# Varying a nanobody against a Streptomyces core-binding domain protein

An arginine in a loop offers a binder both a positive charge to pair with and a long side chain to lie against. It marks the site studied here, on a core-binding (CB) domain-containing protein from Streptomyces.

Target sequence: MPGAATLHLADGVALLRPEEQVFTAMLGGFANQQLARNLARSTVEGRENTVKAFAAYVNAFPWQWTPAMVDEWLGDLRSLRDLKRSTIRSYSEAVRAFCHFATDPLYEWATTCEERFGSHPVQVVHEWAAAGRR

Starting nanobody: EVQLLESGGGLVQPGGSLRLSCAASGRTFYIWNMAWFRQAPGKERELVSEINFARNTYYADSVKGRFTISRDNSKNTLYLQMNSLKPEDTAVYYCNAWMLEGVTLRDYWGQGTLVTVSS

Predicted structure:
Amino acid sequence: MPGAATLHLADGVALLRPEEQVFTAMLGGFANQQLARNLARSTVEGRENTVKAFAAYVNAFPWQWTPAMVDEWLGDLRSLRDLKRSTIRSYSEAVRAFCHFATDPLYEWATTCEERFGSHPVQVVHEWAAAGRR
Amino acid sequence: EVQLLESGGGLVQPGGSLRLSCAASGRTFYIWNMAWFRQAPGKERELVSEINFARNTYYADSVKGRFTISRDNSKNTLYLQMNSLKPEDTAVYYCNAWMLEGVTLRDYWGQGTLVTVSS
Repeated sequence: MPGAATLHLADGVALLRPEEQVFTAMLGGFANQQLARNLARSTVEGRENTVKAFAAYVNAFPWQWTPAMVDEWLGDLRSLRDLKRSTIRSYSEAVRAFCHFATDPLYEWATTCEERFGSHPVQVVHEWAAAGRR
Repeated sequence: EVQLLESGGGLVQPGGSLRLSCAASGRTFYIWNMAWFRQAPGKERELVSEINFARNTYYADSVKGRFTISRDNSKNTLYLQMNSLKPEDTAVYYCNAWMLEGVTLRDYWGQGTLVTVSS
């Protein structure tokens, strides 16, 4: 009976963690949106890996993220390794692109998160130094 | 696990060219950032060039315009084309692969390949 116990355990695990189910589904939607825009699979999977790494670093789901969390994360990455500006930008862009997707009303993720969890994703990556004033 | 094996080093005259290869084994080569480092005798290891998972590249000032980094994700191979070689390019060249894994950086190193630029 090789499929029965495996299917039952997978179903049971999925039912126990609704926040992880929604985040996993958001990542699937993000991947599909990027592939539909002709991004290379390596970029799509690299961005997904980056978003997961950020989520693990802050120990929070997208509807809980703040700009301060991103700043802290990128600062810590620089401390661990002298990352080049282009690589720091690639990591921050992955999170920015995910938040852009998660806040787009077309995909209804912000509404879904608000209904289920009482908060919603916002854009947390702001690179306004060249475009704006403080 | 990722294993990295460099090849293509050797002895070349100044002004000559070499192409280094780094064969990678293991899963998901394309999500890794890839780099070439070099270490000359008595010096610290230095970053020569990097190509990240998003295909953005970096070159040290000392090699810009002479070296070209590239990756072939279908062959799991990283390359360094080295043109207009100079005696100061003499070093052991190392392949490096790194990525974020959860809350840590994870990286792997090859054993190195020697490049000697001499008359």

All structures and effects on binding are computed, not measured. Each mutant is made from, and compared with, the best design so far, called the working design. Numbering runs sequentially along each chain rather than by an antibody scheme.

## F53S

F53S in the binder is expected to lower affinity sharply. In CDR2, Phe53 rests against the target's Gly46, Arg47, Ser90 and Tyr91. With serine, no reliable complex emerges, probably because so small a side chain leaves that surface uncovered.

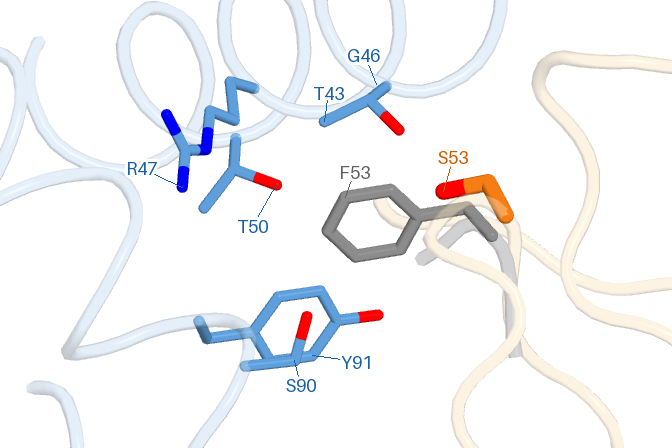
F53S, with the old side chain gray, the new one orange, and target residues including Gly46, Arg47, Ser90 and Tyr91 blue. The close-ups each come from a single predicted structure, whose polar contacts are dashed; the description keeps to bonds found in a majority of the models.

## W98K

The next mutant carries W98K and is predicted to bind far more weakly than the working design. Trp98 in CDR3 touches target residues Arg81, Leu83, Thr87 and Tyr91, whereas the mutant cannot be placed with confidence. Lysine removes a broad ring and may be repelled by Arg81.

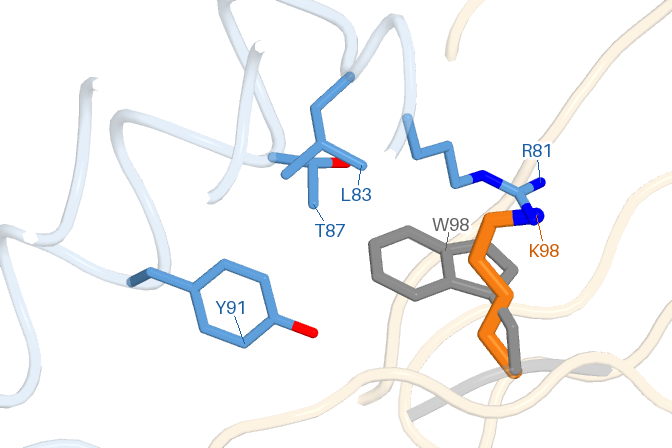
W98K laid onto the earlier pose, with target Arg81, Leu83, Thr87 and Tyr91.

## W98K, M99E and L100F

The mutant combining W98K, M99E and L100F looks like a much worse binder in the prediction. Beforehand, the binder's Met99 only grazes target Asn49 and Tyr91, while its CDR3 neighbors pack extensively. Afterward, there is no dependable pose. Since W98K alone does similar damage, this says little about the other two changes.

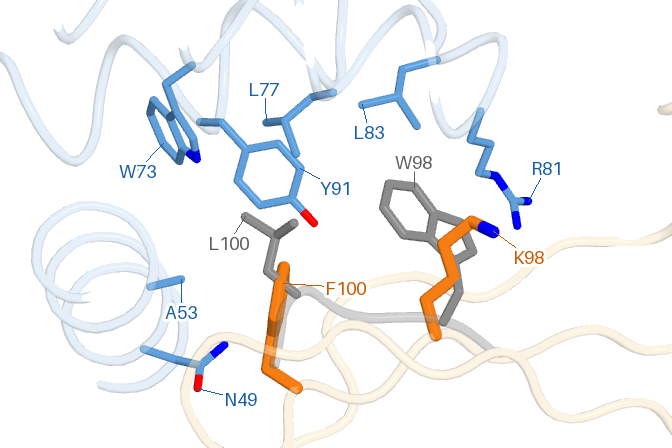
L100F and W98K laid onto the earlier pose, near target Trp73, Leu77, Arg81 and Tyr91.

## L100F

With L100F applied alone, modelled binding is enhanced, and this mutant becomes the working design. Leu100 contacts the target's Ala53, Trp73, Leu77 and Tyr91, with a backbone hydrogen bond to Asn49. Phe100 keeps Leu77 and Tyr91 and trades the rest for Leu80 and Leu83, so the larger ring seems to suit this leucine-rich patch.

Nearby, the binder's Val103 shifts from target Ala56 to Tyr57. Its Trp98 loses contact with target Tyr91, and its Asp107 loses a salt bridge to target Arg81.

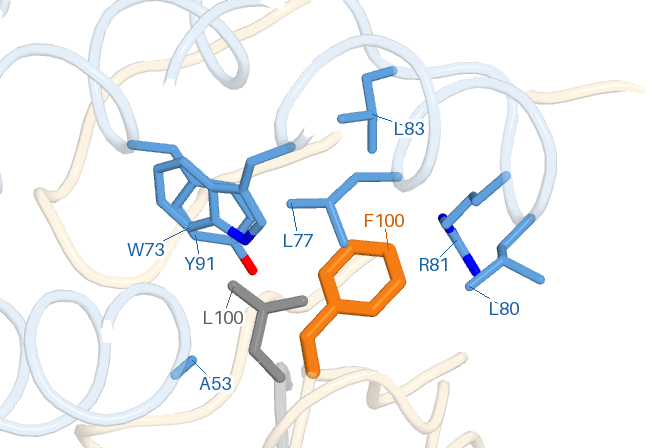
L100F among target residues including Leu77, Leu80, Leu83 and Tyr91.

## W98Y

With W98Y in place, predicted binding is stronger than for the working design, and the change is kept. Tyr98 retains target Arg81 and Leu83 but releases Thr87, against which the binder's Asn52 now packs. The salt bridge to Arg81 passes from binder Glu50 to Asp107. A smaller aromatic ring may fit more comfortably alongside Phe100.

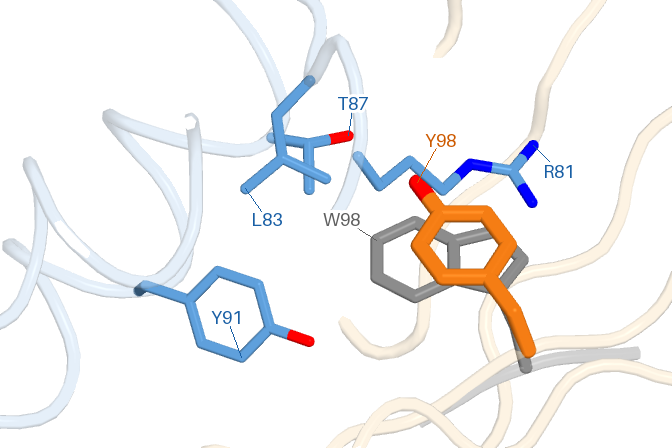
W98Y beside target Arg81, Leu83, Thr87 and Tyr91.

## D107W

If D107W is made, the nanobody is expected to bind much worse. Asp107 in CDR3 pairs with target Arg81, and tryptophan leaves the complex without a trustworthy arrangement. The L100F mutant improves despite losing this salt bridge, so the added bulk may matter more than the missing pair.

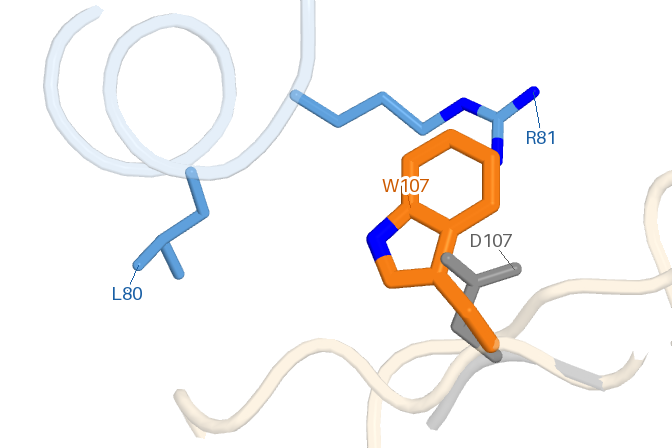
D107W laid onto the earlier pose, with target Leu80 and Arg81.

## Y58N

Y58N is expected to lower affinity greatly. Tyr58 in CDR2 lies against target Lys84, and asparagine keeps that contact while adding a hydrogen bond to target Ser86. Among other shifts, however, the binder's Phe100 leaves target Leu80 and Leu83. The new bond apparently cannot make up for the altered packing.

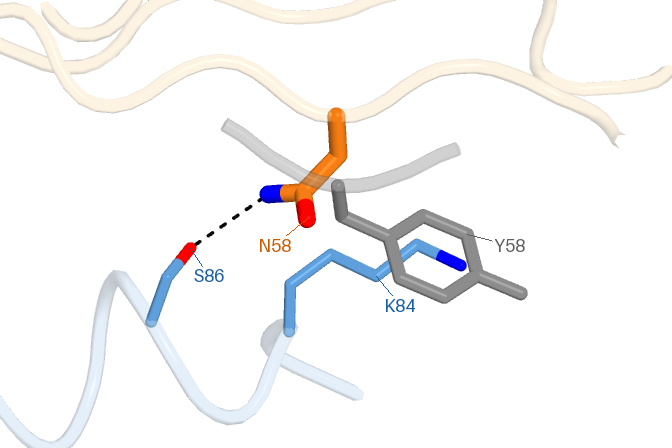
Y58N with target Lys84 and Ser86.

## Y58I

With Y58I at the same position, the binder is predicted to bind far more weakly than the working design. No convincing pose is found. Since neither a polar nor a branched hydrophobic replacement serves, the flat ring may be what suits the long side chain of target Lys84.

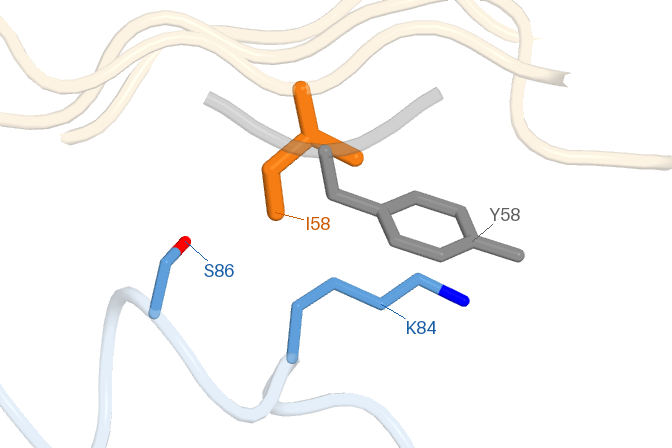
Y58I with target Lys84 and Ser86.

## E50D, R55K and Y98H

The mutant with E50D, R55K and Y98H looks like a far worse binder in the model. In the working design, CDR2 residues Glu50 and Arg55 hydrogen-bond to target Thr87 and Ser42 respectively, and Tyr98 leans on target Arg81 and Leu83. The mutant's placement is uncertain. Each replacement is shorter and might fail to reach, but none can be blamed individually.

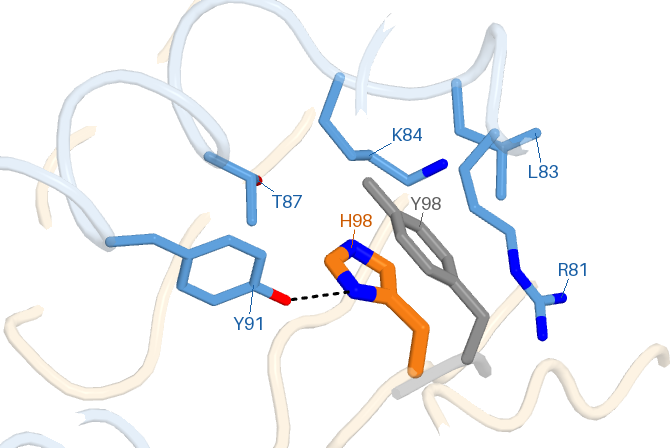
Y98H near target Arg81, Leu83, Lys84, Thr87 and Tyr91.

## N56Y

With N56Y applied, predicted binding is roughly maintained. This CDR2 position exchanges a hydrogen bond to target Ser90 for packing against Ser86, while the binder's framework Leu47 loses touch with target Lys84. Gains and losses seem to cancel, and the working design keeps Asn56.

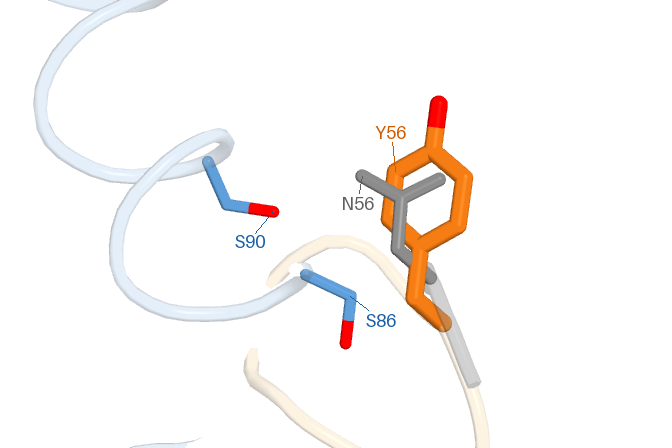
N56Y beside target Ser86 and Ser90.

## I31N, M34Q and V103I

With I31N, M34Q and V103I in place, computed binding is stronger than for the working design, and all three are carried forward. In CDR1, Ile31 touches target Asn49, whereas Asn31 meets Glu45, a plausible neighbor for a polar side chain. Position 34 makes no lasting target contact before or after. In CDR3, Ile103 sits against target Tyr57, as valine does.

Elsewhere, the binder's Phe53 gains contact with target Arg47 and its Met99 with target Asn49, while its Asp107 loses the salt bridge. The improvement cannot be assigned to any one change.

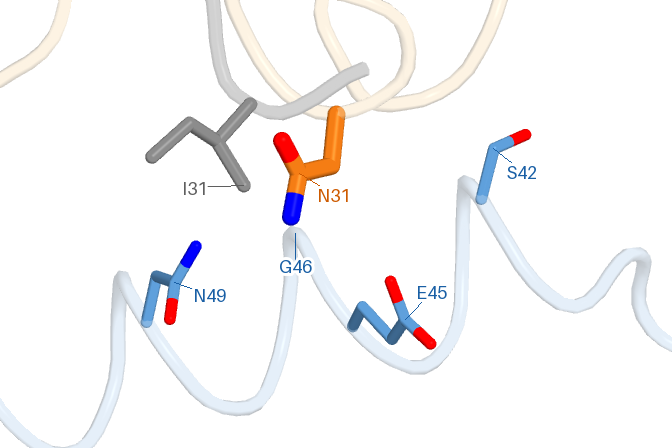
I31N with target Ser42, Glu45, Gly46 and Asn49.

## Y98K

If Y98K is made, the nanobody is predicted to bind much worse. Tyr98 packs against target Arg81 and Leu83, but Lys98 finds no stable partner and the binder docks differently. As with W98K, a flexible positive side chain appears ill suited to replace a ring beside arginine.

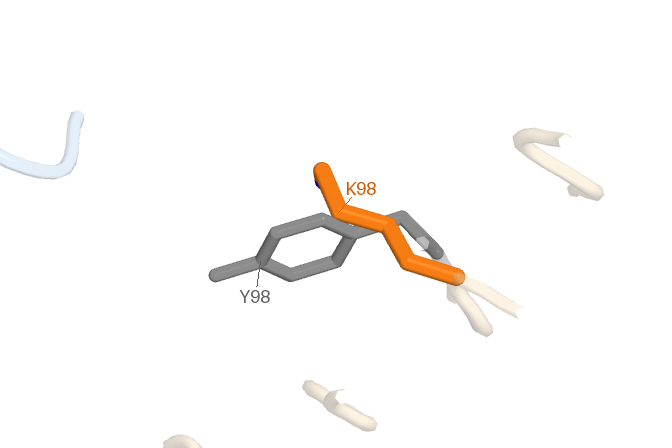
Y98K, with the previous binder laid onto the mutant's pose.

## N96Y

N96Y is expected to lower affinity steeply. Asn96, at the base of CDR3, hydrogen-bonds to target Arg81, and the mutant yields no credible complex. Tyrosine is probably too large for the space this small amide occupies.

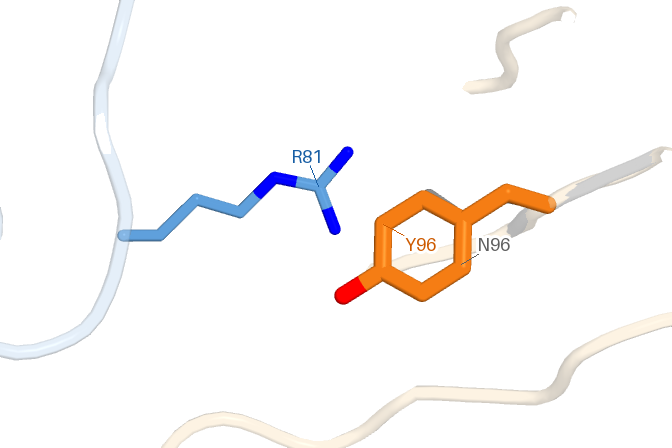
N96Y laid onto the earlier pose, with target Arg81.

## F53L

The F53L mutant is predicted to bind far more weakly than the working design. Phe53 covers target Gly46, Arg47, Ser90 and Tyr91, and leucine, like serine, leaves the pose in doubt. Hydrophobicity alone seems insufficient: a flat ring may be needed to lie over the helix surface that glycine exposes.

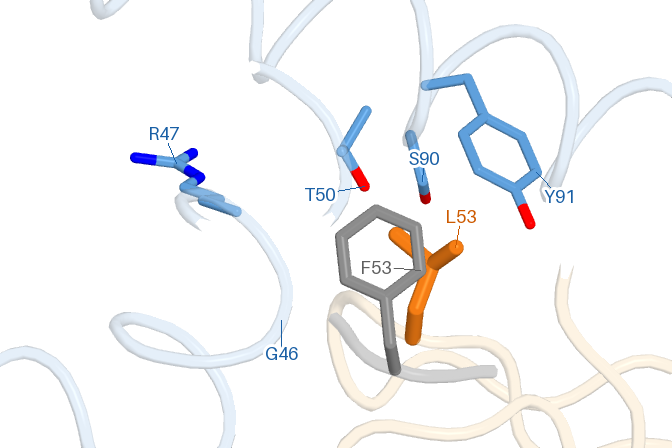
F53L laid onto the earlier pose, near target Gly46, Arg47, Ser90 and Tyr91.

## E50I

With E50I applied, modelled binding is greatly reduced. The binder's Glu50 hydrogen-bonds to target Thr87, which an isoleucine side chain cannot do, and no well-defined pose results. The position probably needs a polar group, even though it no longer forms a salt bridge.

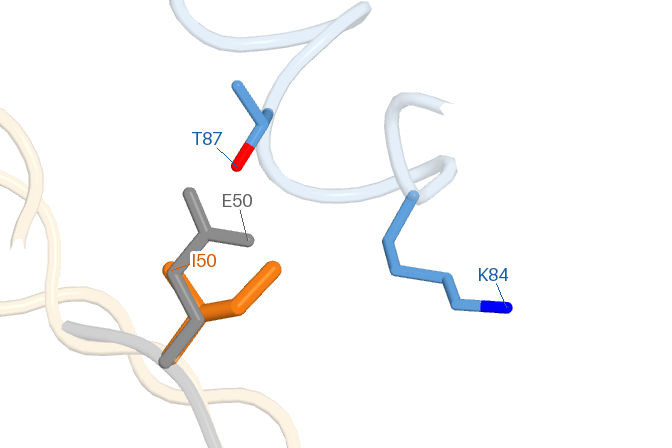
E50I laid onto the earlier pose, with target Lys84 and Thr87.

## G102D

With G102D in place, predicted binding is much weaker than for the working design. Gly102 in CDR3 skims target Ala53, Ala56, Tyr57, Trp73 and Leu77, while aspartate brushes only Ala53. The binder picks up contacts elsewhere, but its Phe100 loses target Leu83. This largely nonpolar surface may disfavor a charge, or the loop may need glycine's flexibility.

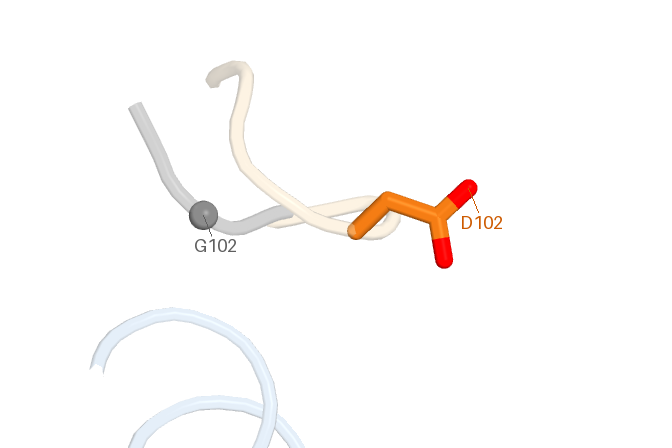
G102D, with the previous binder laid onto the mutant's pose.

## The final design

The best design carries I31N, M34Q, W98Y, L100F and V103I. It is predicted to bind far better than the start, with a confidently modelled interface.

Final sequence: EVQLLESGGGLVQPGGSLRLSCAASGRTFYNWNQAWFRQAPGKERELVSEINFARNTYYADSVKGRFTISRDNSKNTLYLQMNSLKPEDTAVYYCNAYMFEGITLRDYWGQGTLVTVSS

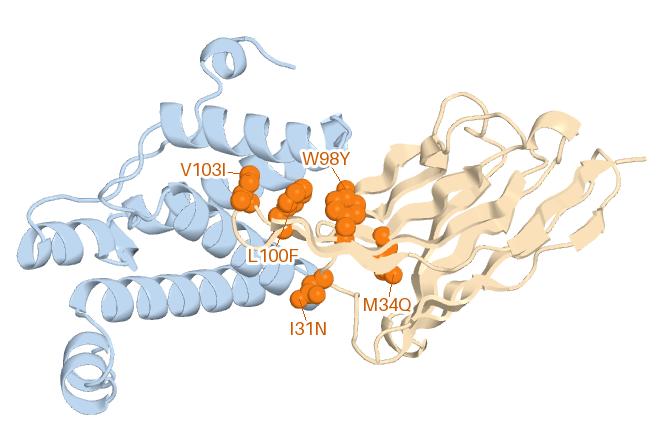
The final complex, with the target pale blue, the binder pale orange, and side chains that differ from the start as orange spheres.

## What this target wants

The predictions favor aromatic rings at four binder positions: Phe53 over target Gly46 and Tyr91, Tyr58 against target Lys84, Tyr98 against target Arg81 and Leu83, and Phe100 in the target patch of Leu77, Leu80, Leu83 and Tyr91. They also favor keeping the polar Glu50 and Asn96, which hydrogen-bond to target Thr87 and Arg81 respectively. Binder position 56 accepts asparagine or tyrosine, while Asn31, Gln34 and Ile103 are supported only as a set.

In the binder, the predictions argue against removing the rings at 53 and 58, and against lysine at 98, bulky aromatics at 96 or 107, isoleucine at 50 and aspartate in place of Gly102.